Nanobody variants against a bacterial HIT domain-containing protein

A proline in an exposed loop, flanked by an isoleucine and an alanine, was the landmark of this site on a bacterial HIT domain-containing protein. Around it lay a helix near the N-terminus and several other loop segments. All the structures here were generated by a model, and the effects on binding were predicted by scoring those interfaces, not measured.

Target sequence: MDCLFCKIIKKEIPAEIIYEDDRSLAILDINPRAPGHAMVMPKIHSQTILDLPENKLGLLFEAVKKVAGLIQKGLKPEGFTIGINQGRISGQVIDHLHVHVIPRFEGDGGASVHSVVNNPPKESLKDIADKIKVKS

Starting nanobody: QWQLVESGGGLVQAGGSLRLSCTASGFIVGDVYAGWYRQTAGNEREWVAFIYINGKKFYADSVKGRFTISRDNAKNTVYLQMNSLKPEDTAVYYCATGSSKHGWRYSWGQGTPVTVSS

Predicted complex (target, then binder):
Amino acid sequence: MDCLFCKIIKKEIPAEIIYEDDRSLAILDINPRAPGHAMVMPKIHSQTILDLPENKLGLLFEAVKKVAGLIQKGLKPEGFTIGINQGRISGQVIDHLHVHVIPRFEGDGGASVHSVVNNPPKESLKDIADKIKVKS
Amino acid sequence: QWQLVESGGGLVQAGGSLRLSCTASGFIVGDVYAGWYRQTAGNEREWVAFIYINGKKFYADSVKGRFTISRDNAKNTVYLQMNSLKPEDTAVYYCATGSSKHGWRYSWGQGTPVTVSS
């Protein structure tokens, strides 16, 4: 199955690459929400964080840290929003795991991750937690 | 049926111009990206110009300032305007596109030959 990000990694399709190592690539988002809005991805094709082998997860987030550092030095944002859209319901369009790094500036009109969804539970926190935890 | 058709190739003298067209049927061309590649005998295909749906364009260093990519959504067509052609531009030119409709699709055309004579 063809994947846009795999083709960019192979240099078959051009993008604005800002970071690359043996395991990871970072490119600027072509529809940025802020100056320096980047996407960091593993070079291995995995759709979601659940699909990426565990020994690759740390390498991906080392790259996220390095990319945020490069953006900090180059653009001097006041902060970052860092996150993953997993699944189409969350806005994932390309089925290759990528971590958004969105630089934040005073007056940027943005909000926090707490504002992404508004669907509070009717059940108690304990009831929800009991559904999630491993049962003995 | 999903098809990409390139046209507009031919024989042209050095310094001349050609306009290549890439028209899709059965899907929307370039709803993520569209691009042009070229292949010379004995070599791998290489990208020369790309346009993303938001209008962002990329050009290979060898064609910057001479080639222009554009799109016409009404005609479902992507164009490559090639000016100041050189013998080194002689190749078979291919259109490629990525589409998100009904999952990711990646398609090539059949190619259109361009020969630039000195």

Numbering is sequential along each chain and follows no antibody scheme. In the starting model, the nanobody's W47, F50 and F58 gathered around that proline, target P14, while its Y37, Y52 and N54 hydrogen-bonded to the target backbone at E12, P14 and I30, respectively. Binder Y33, W104 and Y106 reached the helix. Each variant was made from, and compared with, the best design up to that point, called the working design.

1. G30R in CDR1 was paired with S100R in CDR3. G30 had no lasting contact with the target, and S100 only grazed target V93. By the model, this variant was more likely to bind, and it became the working design. R30 made no stable contact either, but R100 lay against V93 and hydrogen-bonded to its backbone, despite the like charge of target R88 nearby. Elsewhere, binder N54 traded its packing against target I30 for a hydrogen bond to N31, binder K56 lost a salt bridge to target E16, and binder Y106 left target D2. The closer fit at V93 may explain the gain, although neither edit was tested alone.

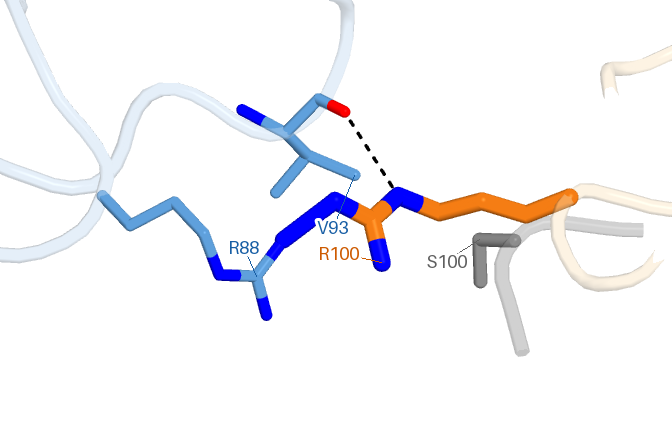
S100R beside target R88 and V93, with the old side chain in gray, the new one in orange and the target residues in blue. Each close-up shows one of several predicted models, with close polar atoms joined by dashes; the description keeps to bonds found in a majority of the models.

2. Y33L, N54D and W104F changed a residue in each CDR. Y33 had rested on target L4, N54 had hydrogen-bonded to target N31 and the I30 backbone, and W104 had covered target C3, L4 and I94. The variant badly underperformed in silico and was dropped. The model could not place it reliably on the target, so there were no new contacts to read. Shrinking two aromatic side chains while removing a hydrogen-bond donor plausibly took away too much at once.

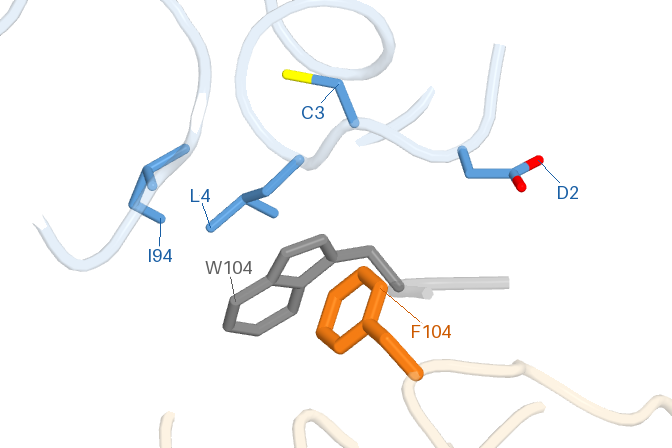
W104F, overlaid on the working design's pose, with target D2, C3, L4 and I94.

3. This variant combined Y33L, F58V and R105K. Y33 had touched target L4, F58 in CDR2 had lain along target P14, A15 and E16, and R105 in CDR3 had leaned on target D2. Together the edits were predicted to destabilize the complex severely, and none was kept. No dependable binding geometry emerged. Lysine preserves arginine's charge, so the lost rings seemed the likelier cause, but their effects could not be separated.

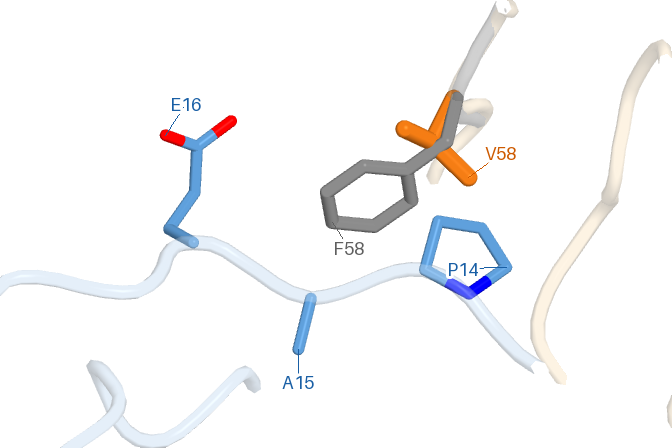
F58V, superimposed on the working design's pose, with target P14, A15 and E16.

4. F58E, R100D and G103R each altered a charge. F58 had covered the target's P14 to E16 stretch, R100 had engaged target V93, and G103 in CDR3 had brushed target D2. The set was expected to hurt greatly, leaving the working design unchanged. With the nanobody's placement uncertain, any explanation rested on the earlier structure. There, a glutamate at 58 would have replaced a nonpolar face with a negative charge close to target E16.

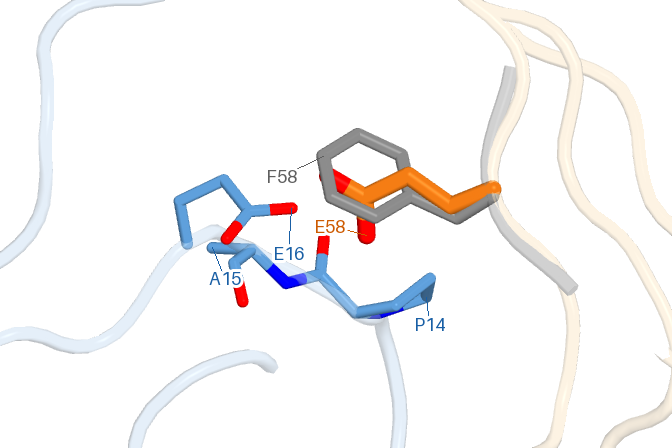
F58E, mapped onto the working design's pose, near target P14, A15 and E16.

5. A34S and K57I came with R100N. Neither A34 in CDR1 nor K57 in CDR2 had a persistent partner on the target, while R100 sat on target V93, close to R88. The variant outperformed the working design in silico, and all three edits were carried forward. N100 kept the hydrogen bond to the V93 backbone and packed against target I94, while binder W104 exchanged contact with I94 for target K7. A neutral amide may have preserved the useful bond without the repulsion from R88, though the other edits could also have contributed.

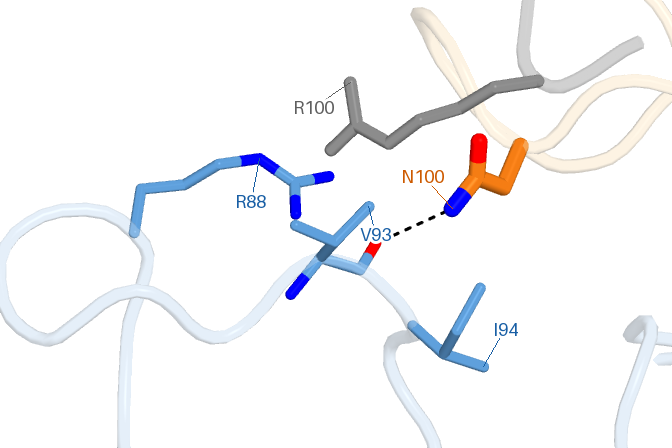
R100N with target R88, V93 and I94.

6. Y33L was combined with F58R, replacing the rings that met target L4 and the P14 to E16 stretch, respectively. The model judged this variant far less likely to bind, so it was set aside. It gave no trustworthy structure of the complex. Flexible, charged arginine was probably a poor substitute for a flat ring, but Y33L had also appeared in variants 2 and 3, and either edit could have been responsible.

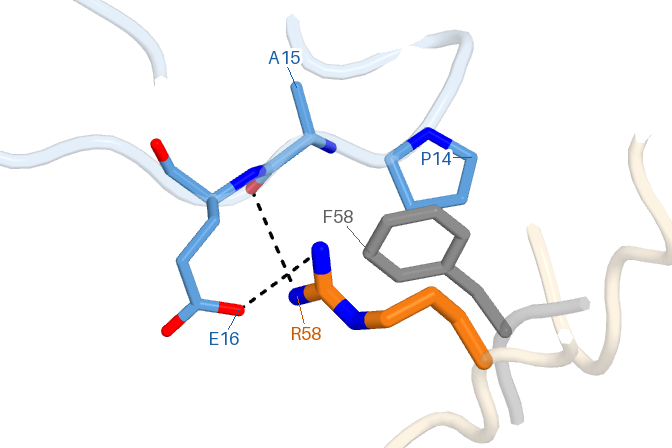
F58R alongside target P14, A15 and E16.

7. G98I was a single edit near the start of CDR3, where the glycine had made no regular contact with the target. It was predicted to stabilize the complex and joined the working design. The isoleucine reached target K7 and I13. Around it, binder Y52 exchanged contact with target L4 for I13, binder F58 picked up target I30, and binder W104 swapped its packing on K7 for a backbone hydrogen bond. The gain belonged to this edit alone, probably because it filled a space between I13 and the nonpolar stem of the lysine.

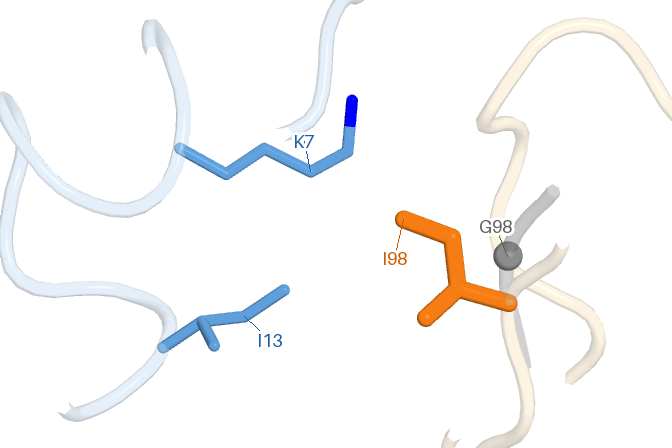
G98I with target K7 and I13.

8. F58M, also on its own, replaced the ring that now spanned target P14, A15, E16 and I30. It was expected to hurt a great deal, and phenylalanine stayed. Methionine still touched P14, A15 and E16 but missed I30. Binder N54 also lost its bond to the I30 backbone, I98 came off target K7, and W104 went back from hydrogen bonding with K7 to packing on it. Being hydrophobic was apparently not enough at 58. Aromatic faces stack well on proline, and a rigid ring may also have steadied the neighboring contacts.

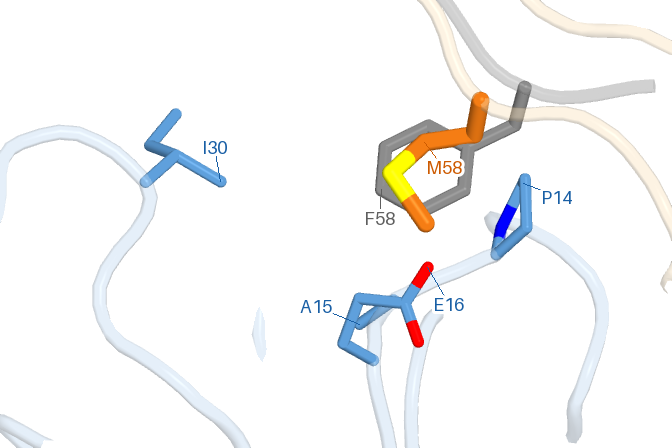
F58M among target P14, A15, E16 and I30.

9. W104G and Y106A both fell in CDR3. W104 had packed against target C3, L4 and I94 and made a backbone hydrogen bond to K7, while Y106 had lain on K7 and hydrogen-bonded to target E12. This variant underperformed in silico and was not adopted. G104 retained the backbone bond, which needs no side chain, but the packing was gone, and A106 only skimmed K7. Lost surface along the helix and the missing E12 bond were the likely costs.

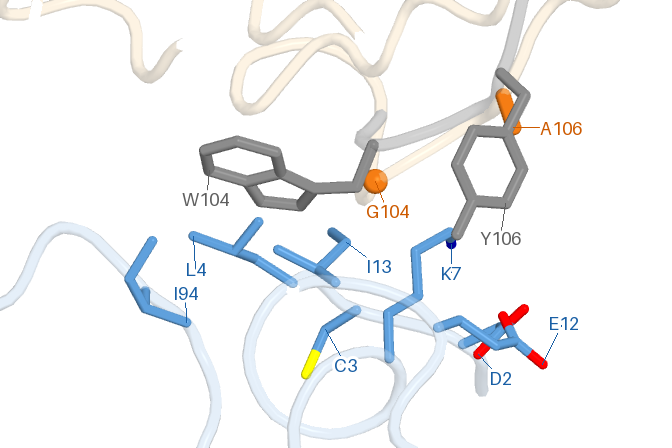
W104G and Y106A with target residues including C3, L4, K7, E12 and I94.

10. Y52W was paired with Y106A. Y52 in CDR2 had contacted target I13 and I30 and hydrogen-bonded to the P14 backbone, and Y106 had engaged target K7 and E12. A large destabilization was predicted, so the working design stood. W52 kept the P14 bond and the I30 contact but met target I8 and A15 in place of I13. A106 had no consistent partner, and binder N54 gained packing on I30 as F58 lost it. The larger ring may have crowded CDR2, adding to any cost of Y106A.

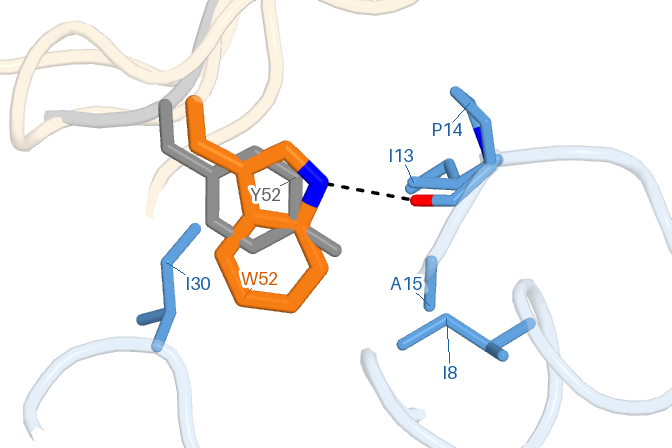
Y52W with target I8, I13, P14, A15 and I30.

11. F58T came with N100H. F58 had covered target P14 to E16 and I30, whereas N100 by this stage made only glancing contact with target V93. Binding became much less likely, by the model, and both edits were discarded. No convincing orientation was found for the nanobody. Given variant 8, the small, polar threonine was the main suspect, although the histidine could not be cleared.

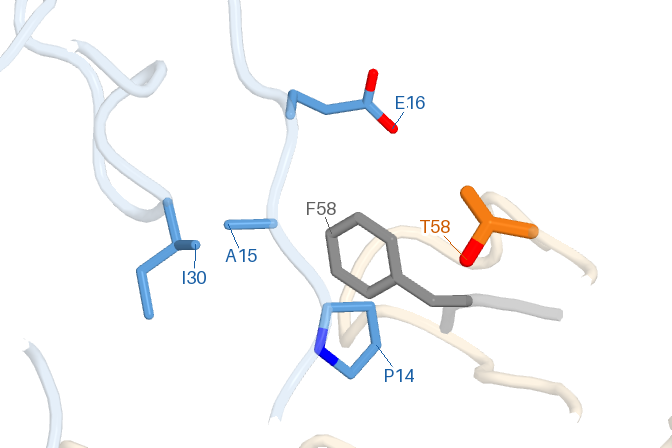
F58T near target P14, A15, E16 and I30.

12. Y33I, F50Y and N54I were made together. Y33 had sat on target L4, F50 in CDR2 on target I13 and P14, and N54 had bonded to target N31 and the I30 backbone. In silico the variant fell far short of the working design, which was retained. Its modelled position was too uncertain to assign contacts. An isoleucine side chain cannot form asparagine's hydrogen bonds, and a hydroxyl at 50 might have been buried against nonpolar atoms, but the lost ring at 33 was just as plausible a cause.

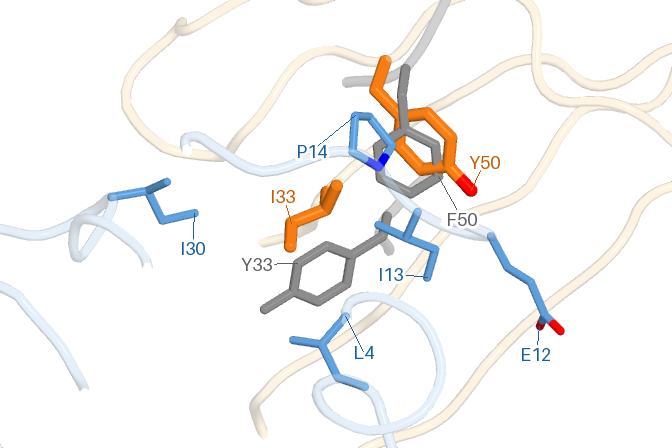
F50Y and Y33I with target L4, E12, I13, P14 and I30.

13. F58N and W104G changed separate parts of the interface. F58 had lain over target P14 to E16 and I30, and W104 over target C3, L4 and I94, with a backbone bond to K7. The pair was predicted to be strongly destabilizing and was rejected. The model settled on no reliable complex. Since variant 9 had stayed docked with W104G, the added loss of F58 probably tipped the balance.

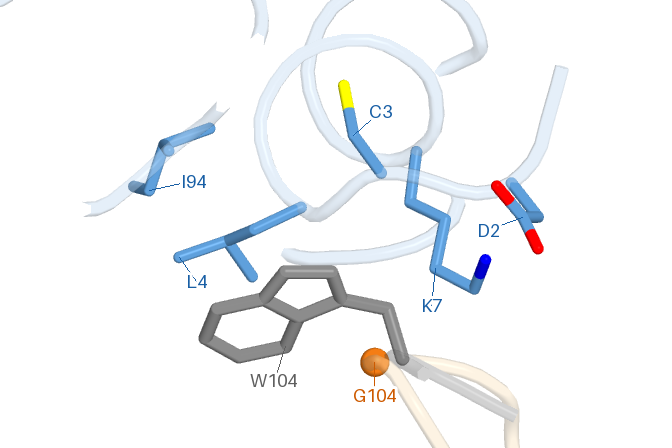
W104G, overlaid on the working design's pose, with target D2, C3, L4, K7 and I94.

14. S99D accompanied Y106A in CDR3. S99 had no settled contact with the target, while Y106 had met target K7 and E12. These edits were expected to hurt, and neither was kept. Neither D99 nor A106 held a contact with the target. Losing the tyrosine's packing and hydrogen bond was the simplest reading, and the contacts did not show whether the new charge mattered.

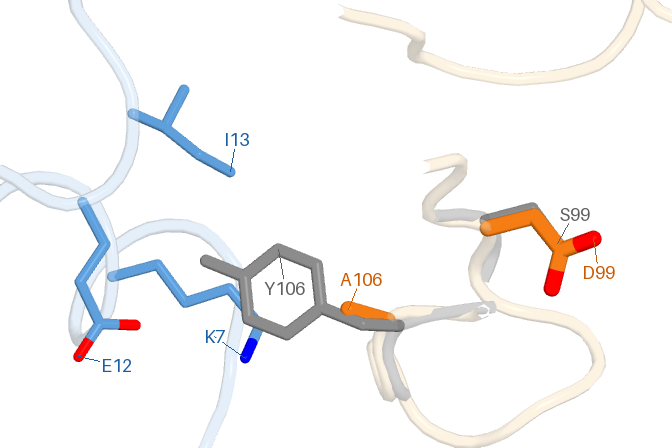
Y106A and S99D with target K7, E12 and I13.

15. N54F and Y106N exchanged an amide for a ring and a ring for an amide. N54 had hydrogen-bonded to target N31 and the I30 backbone, and Y106 had engaged target K7 and E12. The model rated the variant far less likely to bind, and the working design remained. F54 rested on N31 without either hydrogen bond, N106 hardly reached K7, and binder F58 lost I30. Both edits removed interactions, so they may have shared the cost.

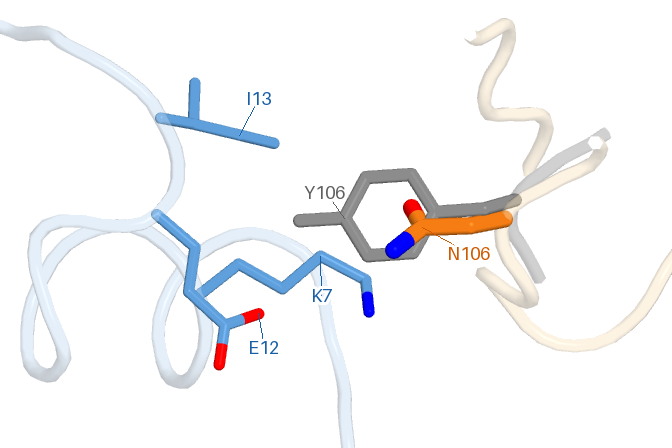
Y106N beside target K7, E12 and I13.

The best design overall was variant 7, which carried G30R, A34S, K57I, G98I and S100N relative to the start. It far outperformed the starting nanobody in silico, and its interface was modelled with confidence.

Final nanobody: QWQLVESGGGLVQAGGSLRLSCTASGFIVRDVYSGWYRQTAGNEREWVAFIYINGKIFYADSVKGRFTISRDNAKNTVYLQMNSLKPEDTAVYYCATISNKHGWRYSWGQGTPVTVSS

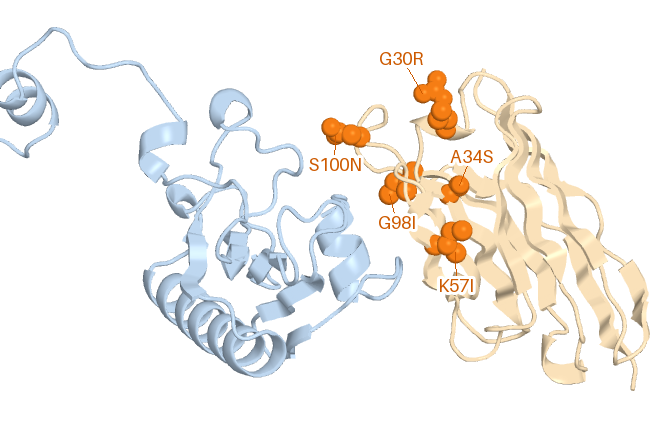
The whole final complex, with the target in pale blue, the binder in pale orange and the side chains that differ from the start as orange spheres.

Against this target, the predictions favored an aromatic cradle around target I13 and P14, built from binder W47, F50, Y52 and F58. Phenylalanine at 58 had direct support, since even methionine fared much worse, as did isoleucine over glycine at 98, against target K7 and I13. Hydrogen bonds from binder Y37, Y52 and N54 to the target backbone bordered this patch, although Y37 and W47 were never varied.

The other preferences came from combined edits and were less certain. The predictions favored binder Y33 and W104 over target L4, a tyrosine at 106 to reach both target K7 and E12, a small amide at 54, and a neutral asparagine at 100 near target V93. They argued against shrinking the contacting rings, putting a charged or polar side chain at 58, enlarging Y52, or making position 54 hydrophobic.